Designing a nanobody against a DUF1579 protein

The target is a DUF1579 domain-containing protein from Sphingomonadaceae. Its binding site is a stretch of beta strands rich in aromatic residues and methionines, bordered by loops.

Target sequence: MTPSLALFVALQAAAPESAPPALAPELQPLAFLVGSCWRATFPGTAIVNTHCYSAMHGGRHVRNRHIVEGAPGPYSGETIFRWDPERAQIRYDYWGSDGGYSTGTVVATDDGLSFPEESYLGVRGQRLTMRAAMRDVGPEGYEGSSEMREGEGWREMWRMRFTRIGPAPAGD

Starting nanobody (VHH) sequence: DVQLQESGGGLVQAGGSLRLSCAASGSLSDYSSVGWWRQAPGKEREFVARILYDGTKDLADSVKGRFTISIDSAENTLALQMNRLKPEDTAVYYCFAFLSQYYWGQGTQVTVSS

Co-folded model of the target and the binder:
Amino acid sequence: MTPSLALFVALQAAAPESAPPALAPELQPLAFLVGSCWRATFPGTAIVNTHCYSAMHGGRHVRNRHIVEGAPGPYSGETIFRWDPERAQIRYDYWGSDGGYSTGTVVATDDGLSFPEESYLGVRGQRLTMRAAMRDVGPEGYEGSSEMREGEGWREMWRMRFTRIGPAPAGD
Amino acid sequence: DVQLQESGGGLVQAGGSLRLSCAASGSLSDYSSVGWWRQAPGKEREFVARILYDGTKDLADSVKGRFTISIDSAENTLALQMNRLKPEDTAVYYCFAFLSQYYWGQGTQVTVSS
Repeated sequence: MTPSLALFVALQAAAPESAPPALAPELQPLAFLVGSCWRATFPGTAIVNTHCYSAMHGGRHVRNRHIVEGAPGPYSGETIFRWDPERAQIRYDYWGSDGGYSTGTVVATDDGLSFPEESYLGVRGQRLTMRAAMRDVGPEGYEGSSEMREGEGWREMWRMRFTRIGPAPAGD
Repeated sequence: DVQLQESGGGLVQAGGSLRLSCAASGSLSDYSSVGWWRQAPGKEREFVARILYDGTKDLADSVKGRFTISIDSAENTLALQMNRLKPEDTAVYYCFAFLSQYYWGQGTQVTVSS
């Protein structure tokens, strides 16, 4: 009950250990990703894809950076997630190190996230429509998958297990 | 559901040639790169050759001067011409496409006998 005890507790309970930055309420569906890096390995190879998620701007944005390593010339990409108040949606923009760009939305599901439609624009002007999901989400991992639109249907492009490998660096 | 299908593998004597093909259900030009990796028994899959979105071709040092990679736009197929084959080229050869993530075919066996 002395001032020195209260001061000591306050110093020990300072921001880095109490919680990651709070996310805006509308971005809460992304919270399980934030603060961690997640990795998948392509079966039979040394190629890995690592995604790290961090809060930015006091939790008003979420940054994902990823890098694909184990092949000649590594590939990287960056995603920024935000709330779109006009459409009441979580939206994102993605930039790849090859100059590609995509945009889409994300929604919560019973066991993870759905990315119901992503519009991709490649550096040569090629346009693709994709969708993705994260399923079976837990503190140690999730199953990620992606599909490409073909006519009125969808073709699965990949399905991989991502494992949590540690804390993410700060987003900003 | 894999939409990359390799063909053209087989048994060949050292010094011989083979041509591998990879058929794709979607346009190969939609990807950032397309190409080939291979996996010898007991080893990790290794890079062989690729064509980037801008037409640049990269080949592993071990196959430069012997292998040629190309796309047949009319047939939407990727090809790997393999000349002067060595026993060390024995492997399963996988076609790949890359768009922020790798997409693999099921592979075709190449066996080079001495």

Numbering runs sequentially along each chain. At the start, the binder's CDR3 lies across the strands, CDR1 and CDR2 reach the loop carrying target R124, and the framework rests against target I47, A71 and P72. Each mutant is made from the current lead, initially the starting nanobody, and compared with it. All structures here are computed, so every binding effect is a prediction rather than a measurement.

1. Is D30Y expected to increase the affinity of the binder for the target? Prediction: No; a decrease is expected. Binder D30, in CDR1, rests against target L128. Tyrosine keeps that contact and also reaches target Q126, while binder S29 gains a backbone hydrogen bond to Q126 and binder S32 packs against target D98. These added contacts do not explain the decline, and the change is dropped.

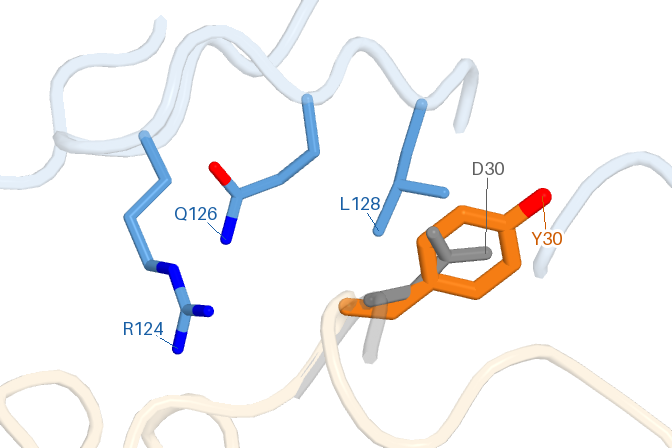
D30Y beside target R124, Q126 and L128, with the old side chain gray, the new one orange and target residues blue. Here and below, any dashes link polar atoms that lie close in one sampled model; the text follows the consensus of the predictions, so the two can differ.

2. If S29Y, F98I and L99D were the only differences from the current lead, would binding remain the same? Prediction: No, it is expected to decrease. In the lead, binder S29 has a backbone hydrogen bond to target R124. In CDR3, F98 lies against target V68 and Y75, and L99 against target Y120 and M130. The mutant cannot be placed reliably. A charged aspartate in leucine's nonpolar niche is a plausible cause, though the three changes are not separated.

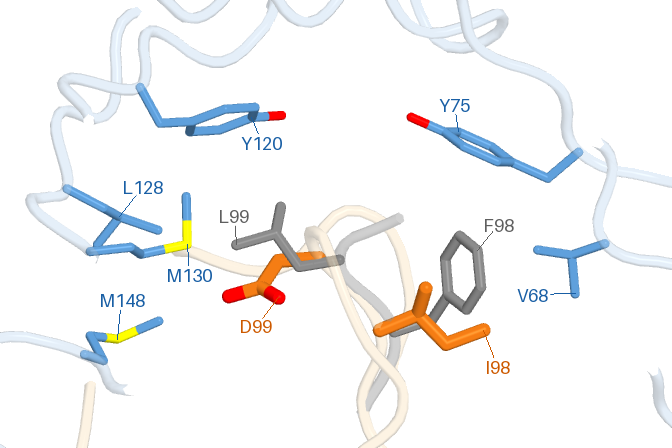
L99D and F98I, laid onto the earlier pose, near target V68, Y75, Y120 and M130.

3. If Y53L and Q101K were made, would you call the result a stronger or weaker binder? Prediction: Much weaker, as modelled. Y53 in CDR2 touches target V123 and R124, while Q101 in CDR3 sits against target F42 and W158 and hydrogen-bonds to N49. No dependable binding arrangement emerges for the mutant. Losing the tyrosine ring could be responsible, as could putting a charge beside the target's aromatic residues.

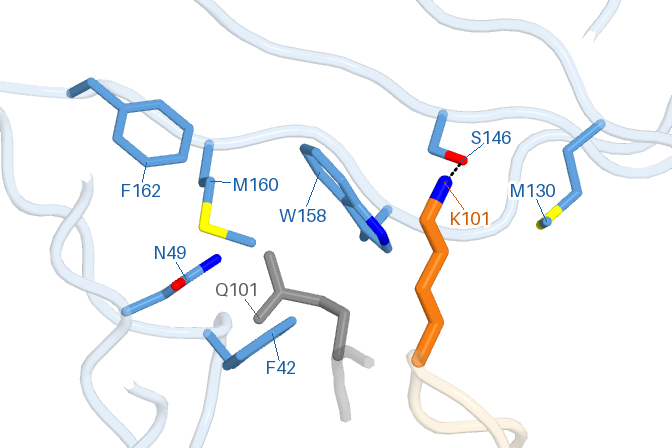
Q101K among target F42, N49, W158 and M160.

4. What about D30K: good idea or bad idea for binding? Prediction: Bad idea here; computed binding drops sharply. The change reverses the charge of the CDR1 residue next to target L128, and the binder's position becomes uncertain. That single original contact does not reveal why the loss is so large. The lead keeps D30.

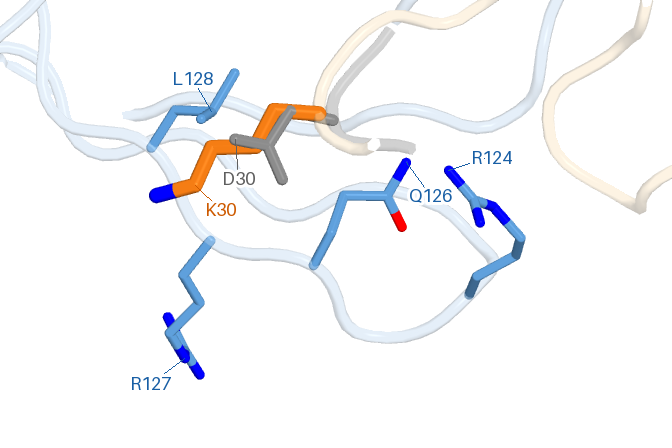
D30K near target R124, Q126, R127 and L128.

5. Is the Q101M mutant a stronger or weaker binder than the current lead? Prediction: Neither; it is modelled about on par. Methionine still meets target F42 and W158, trades the hydrogen bond to target N49 for simple contact, and reaches target M160. Extra nonpolar packing may offset the lost bond. The lead keeps Q101.

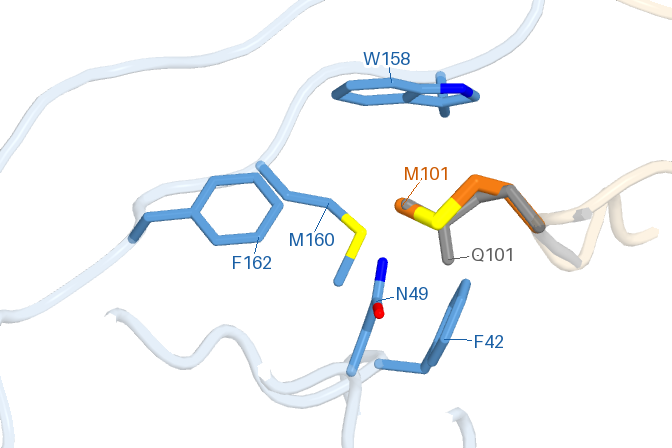
Q101M with target F42, N49, W158 and M160.

6. Are R50K and Y53K together expected to increase affinity? Prediction: No; a large decrease is expected. Both lie in CDR2, where R50 hydrogen-bonds to the backbone of target P72 and Y53 leans on target V123 and R124. The mutant finds no convincing fit. Lysine lacks both arginine's branched hydrogen-bonding head and tyrosine's flat ring, and either loss might matter.

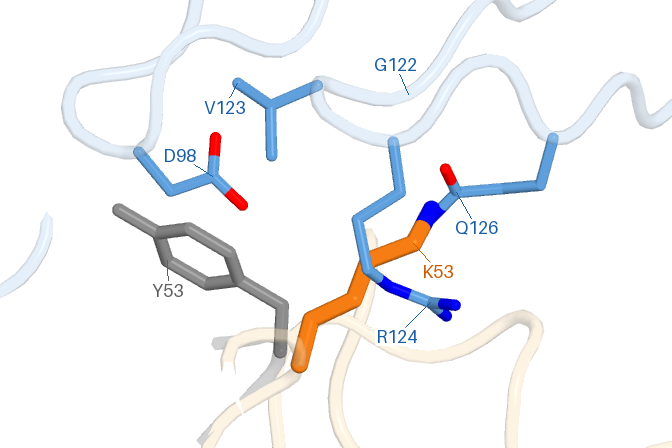
Y53K, laid onto the earlier pose, beside target D98, V123 and R124.

7. With D30Y and L99F as the only differences, would binding remain the same? Prediction: No, it is expected to fall steeply. In the lead, binder D30 touches target L128 and binder L99 touches target Y120 and M130; the mutant's contacts are too uncertain to read. D30Y alone costs less, which suggests that phenylalanine is too bulky for leucine's place, at least in this pairing.

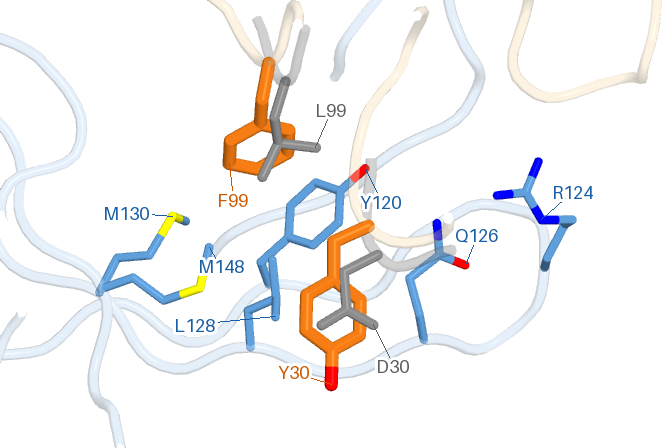
L99F and D30Y near target Y120, Q126, L128 and M130.

8. If D30K, Q101N and Y103V were made, would the result be a stronger or weaker binder? Prediction: Stronger, as modelled. Binder K30 still touches target L128. The shorter N101 keeps target F42 and W158 without the hydrogen bond to N49, and V103 keeps target M157 but leaves W158. Elsewhere, binder G26 gains a backbone hydrogen bond to target E150, Y31 moves from target M157 to M148, and L99 reaches target L128. Since D30K alone fares badly, the smaller CDR3 side chains may let the loops settle differently, but no single change can be credited. This mutant becomes the current lead.

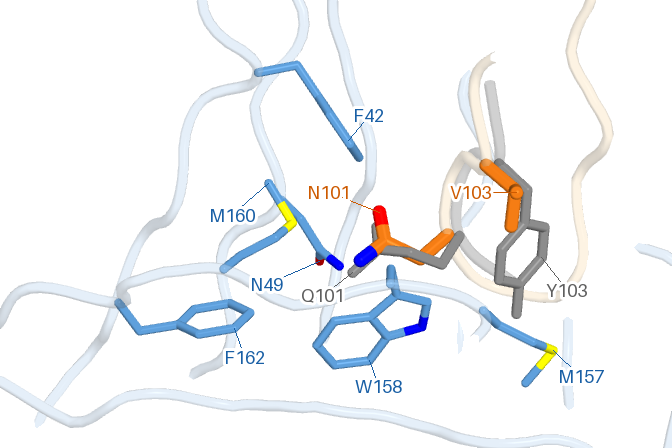
Q101N and Y103V with target F42, N49, M157 and W158.

9. S29R, Y31A and S32L: good idea or bad idea for binding? Prediction: Bad idea; modelled binding falls a long way. These CDR1 positions supply, in order, a backbone hydrogen bond to target R124, a ring against target M148 and a hydrogen bond to target D98. The mutant has no trustworthy placement. Alanine removes the ring and leucine removes serine's hydroxyl, so the loop may lose several holds at once.

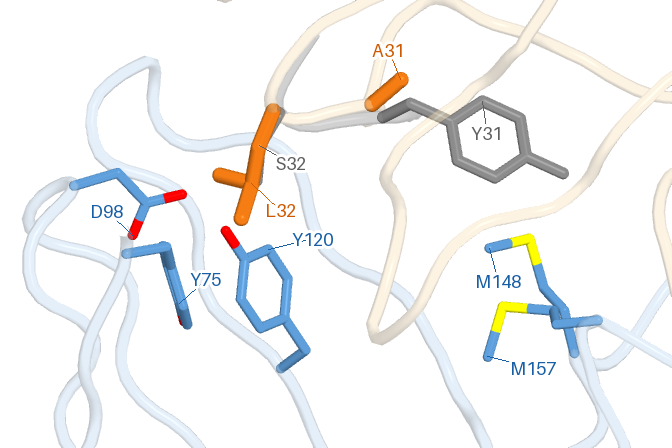
S32L and Y31A, laid onto the earlier pose, near target D98, Y120 and M148.

10. Is the mutant with S32P and L99I stronger or weaker than the current lead? Prediction: Its computed binding is far weaker. The nanobody docks differently. Binder position 32 leaves target D98 for F42 and I47, while position 99 leaves target Y120, L128, M130 and M157 for F42, I47 and A71. Proline's rigidity or isoleucine's branching near the backbone may disfavor the original fit.

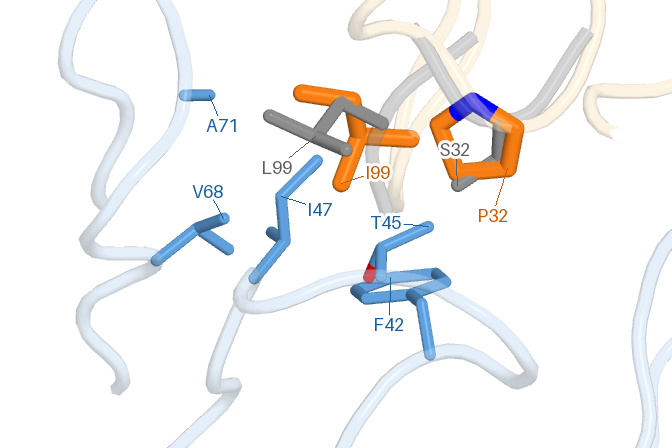
L99I and S32P by target F42, I47 and A71, with the old binder laid onto the new pose.

11. Are L99I, Y102F and V103Y expected to increase affinity? Prediction: No; essentially no change is expected. CDR3 nevertheless sits in a new way. Binder I99 takes target F42 and I47, previously covered by binder Y102, while F102 moves to target L128, M148 and M157. Position 103 leaves target M157 and only grazes target Y75. Both nonpolar patches stay covered, which may explain the even result. The lead is unchanged.

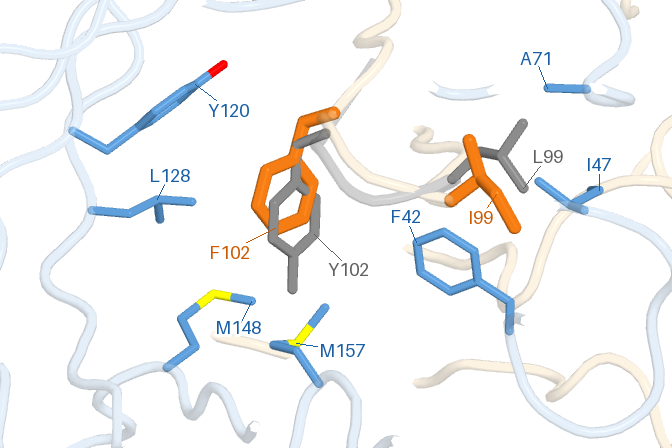
Y102F and L99I by target F42, I47, L128 and M157, with the old binder laid onto the new pose.

12. If only S29E, Y53R and Y102F differed from the current lead, would binding stay the same? Prediction: No, a decrease is expected. The binder shifts again, and positions 29 and 53 both lose their backbone hydrogen bonds to target R124. E29 finds no lasting partner, R53 lands on target T45, and F102 exchanges target F42, I47 and V68 for L128 and M157. Releasing the R124 loop may contribute to the loss.

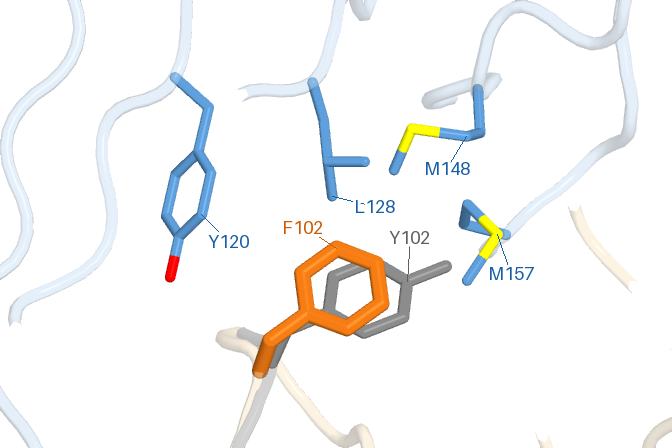
Y102F by target Y120, L128, M148 and M157, with the old binder laid onto the new pose.

13. Would S32R, Y53R and L99D make a stronger or weaker binder? Prediction: A far weaker one is expected. Charges replace the serine bonded to target D98, the ring against target D98 and V123, and the leucine beside target Y120 and M130. No reliable complex results. Arginine might seem to suit the acidic D98, but its bulk, or the cost of burying aspartate at binder position 99, could outweigh any attraction.

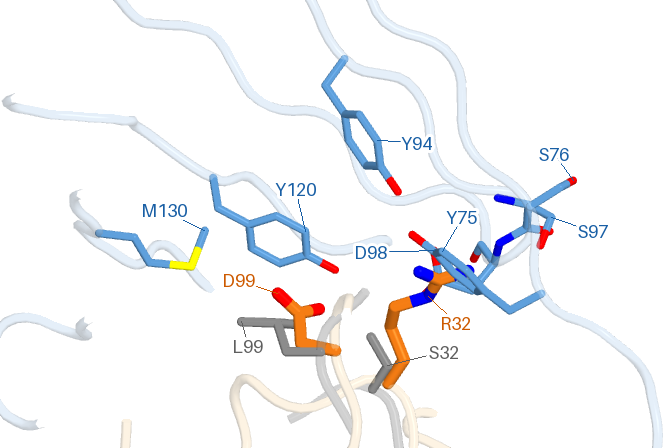
S32R and L99D, laid onto the earlier pose, near target Y75, D98, Y120 and M130.

14. How about R50K, F98I and N101V: good idea or bad idea? Prediction: Bad idea; computed binding drops heavily. In the lead, binder R50 bonds to the backbone of target P72, F98 covers target V68 and Y75, and N101 meets target F42 and W158. Where the mutant sits is unresolved. Shorter reach at position 50 or the missing ring at 98 could hurt, but none of these changes is tested alone.

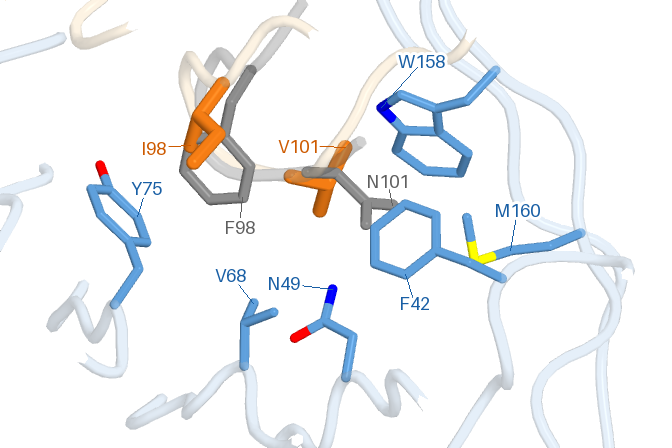
N101V and F98I with target F42, V68, Y75 and W158.

15. Is the S32P mutant a stronger or weaker binder than the current lead? Prediction: Much weaker, as modelled. Proline removes the hydroxyl of binder S32, the residue hydrogen-bonded to target D98, and restricts the CDR1 backbone. The mutant settles into no clear position, suggesting that this lead depends on that bond or on serine's flexibility. The lead keeps S32.

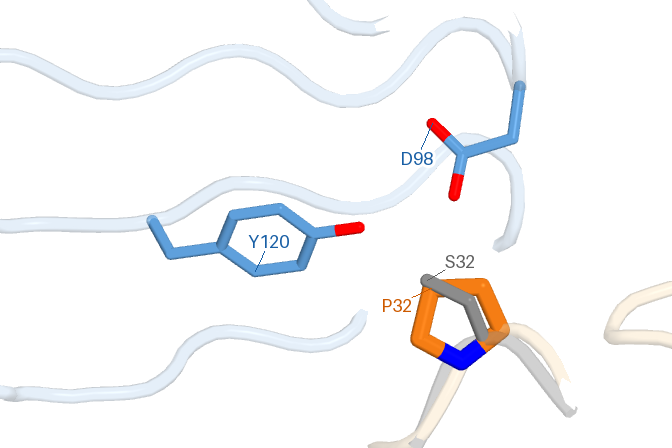
S32P, laid onto the earlier pose, beside target D98 and Y120.

16. Are S29G, Y31H and S100A expected to increase affinity? Prediction: No; a large decrease is expected. In the lead, binder S29 has a backbone bond to target R124, Y31 touches target M148, and S100 lies against target Y75 and Y94. The mutant's interface cannot be defined with confidence. A looser CDR1, a smaller ring or the lost CDR3 hydroxyl could each play a part.

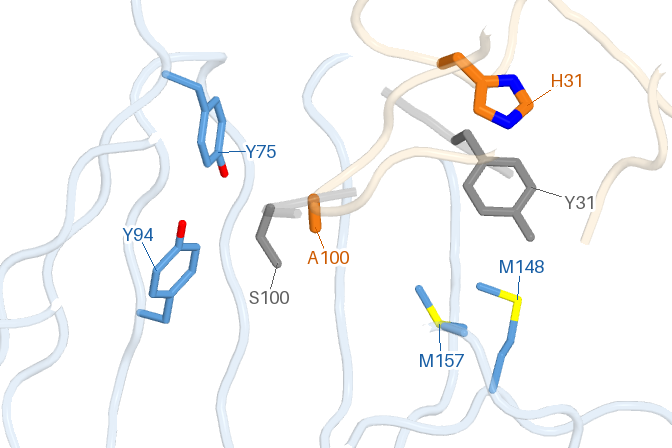
S100A and Y31H near target Y75, Y94, M148 and M157.

17. If Y31F and S100K were the only differences, would binding remain the same? Prediction: No, it is expected to increase greatly. Where binder S100 touches target Y75 and Y94, the longer lysine runs along target Y94 and Y120 and forms a salt bridge with target E118. Binder F31 gives up target M148 and gains a backbone hydrogen bond to target R124. Lysine seems well suited, with its carbon chain against rings and its charge paired, though Y31F may share the credit. This mutant becomes the current lead.

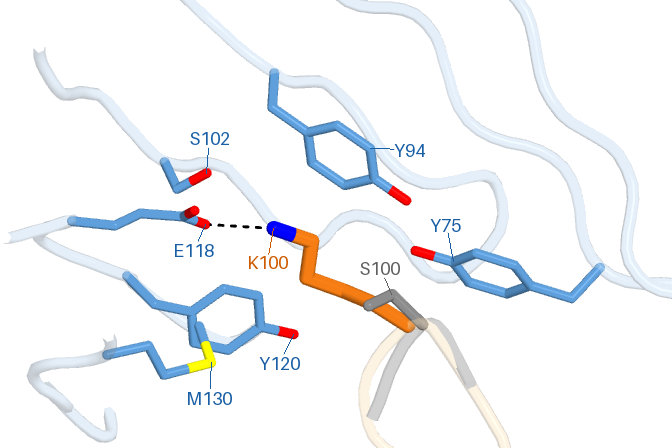
S100K among target Y75, Y94, E118 and Y120.

18. S32P on this lead: good idea or bad idea for binding? Prediction: Good idea; computed affinity rises. Binder position 32 trades its hydrogen bond to target D98 for a backbone bond to target R124, and F31 gains contact with target M148. Binder Q3 loses target M157, L99 loses target L128, and N101 loses a hydrogen bond that this lead makes to target N49. The same change fares very badly before Y31F and S100K are present, so those two may secure the binder enough for a stiffer CDR1 to pay off. S32P is kept.

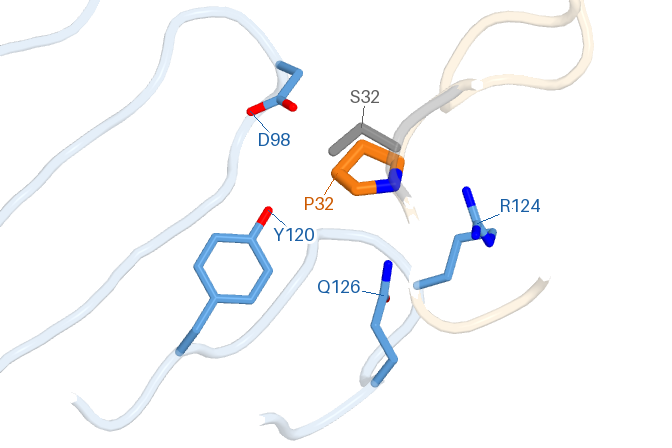
S32P with target D98, Y120, R124 and Q126.

The best design overall is mutant 18, carrying D30K, Y31F, S32P, S100K, Q101N and Y103V. It is predicted to bind far better than the starting nanobody, with a confidently modelled interface.

Final sequence: DVQLQESGGGLVQAGGSLRLSCAASGSLSKFPSVGWWRQAPGKEREFVARILYDGTKDLADSVKGRFTISIDSAENTLALQMNRLKPEDTAVYYCFAFLKNYVWGQGTQVTVSS

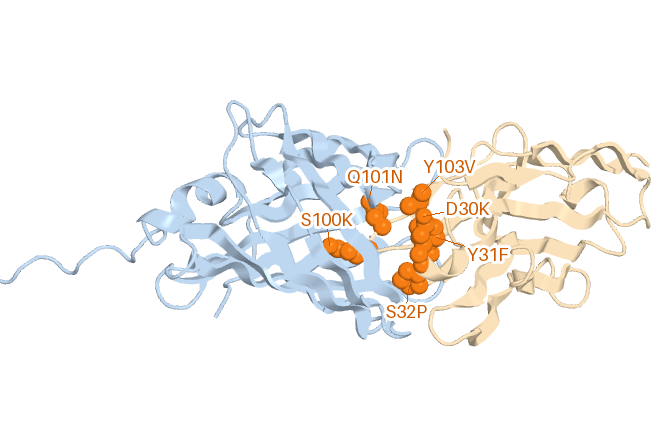
The whole final complex, with the target pale blue, the binder pale orange and side chains that differ from the start as orange spheres.

What does this target want from a binder? The predictions favor a CDR3 that covers its nonpolar surface: F98 on target V68 and Y75, L99 on target Y120, M130 and M157, and Y102 on target F42, I47 and V68. They also favor a long, positive side chain at binder position 100 that reaches target E118, a neutral one at 101 beside target F42 and W158, and a compact valine at 103, although these gains all come from combined changes.

Around that core, the favored design holds target R124 through backbone hydrogen bonds from binder S29, F31, P32 and Y53. Binder K30 pairs with target E150, R50 bonds to the backbone of target P72, and framework W37 and W104 cover target I47.

The predictions argue against aspartate or phenylalanine at binder position 99 and against replacing S29, R50, Y53 or F98, though that evidence comes only from mutants with several changes. Every mutant containing L99I or Y102F docks differently, without a predicted gain. D30K and S32P are favored only alongside the changes that accompany them here, so neither should be assumed to help on its own.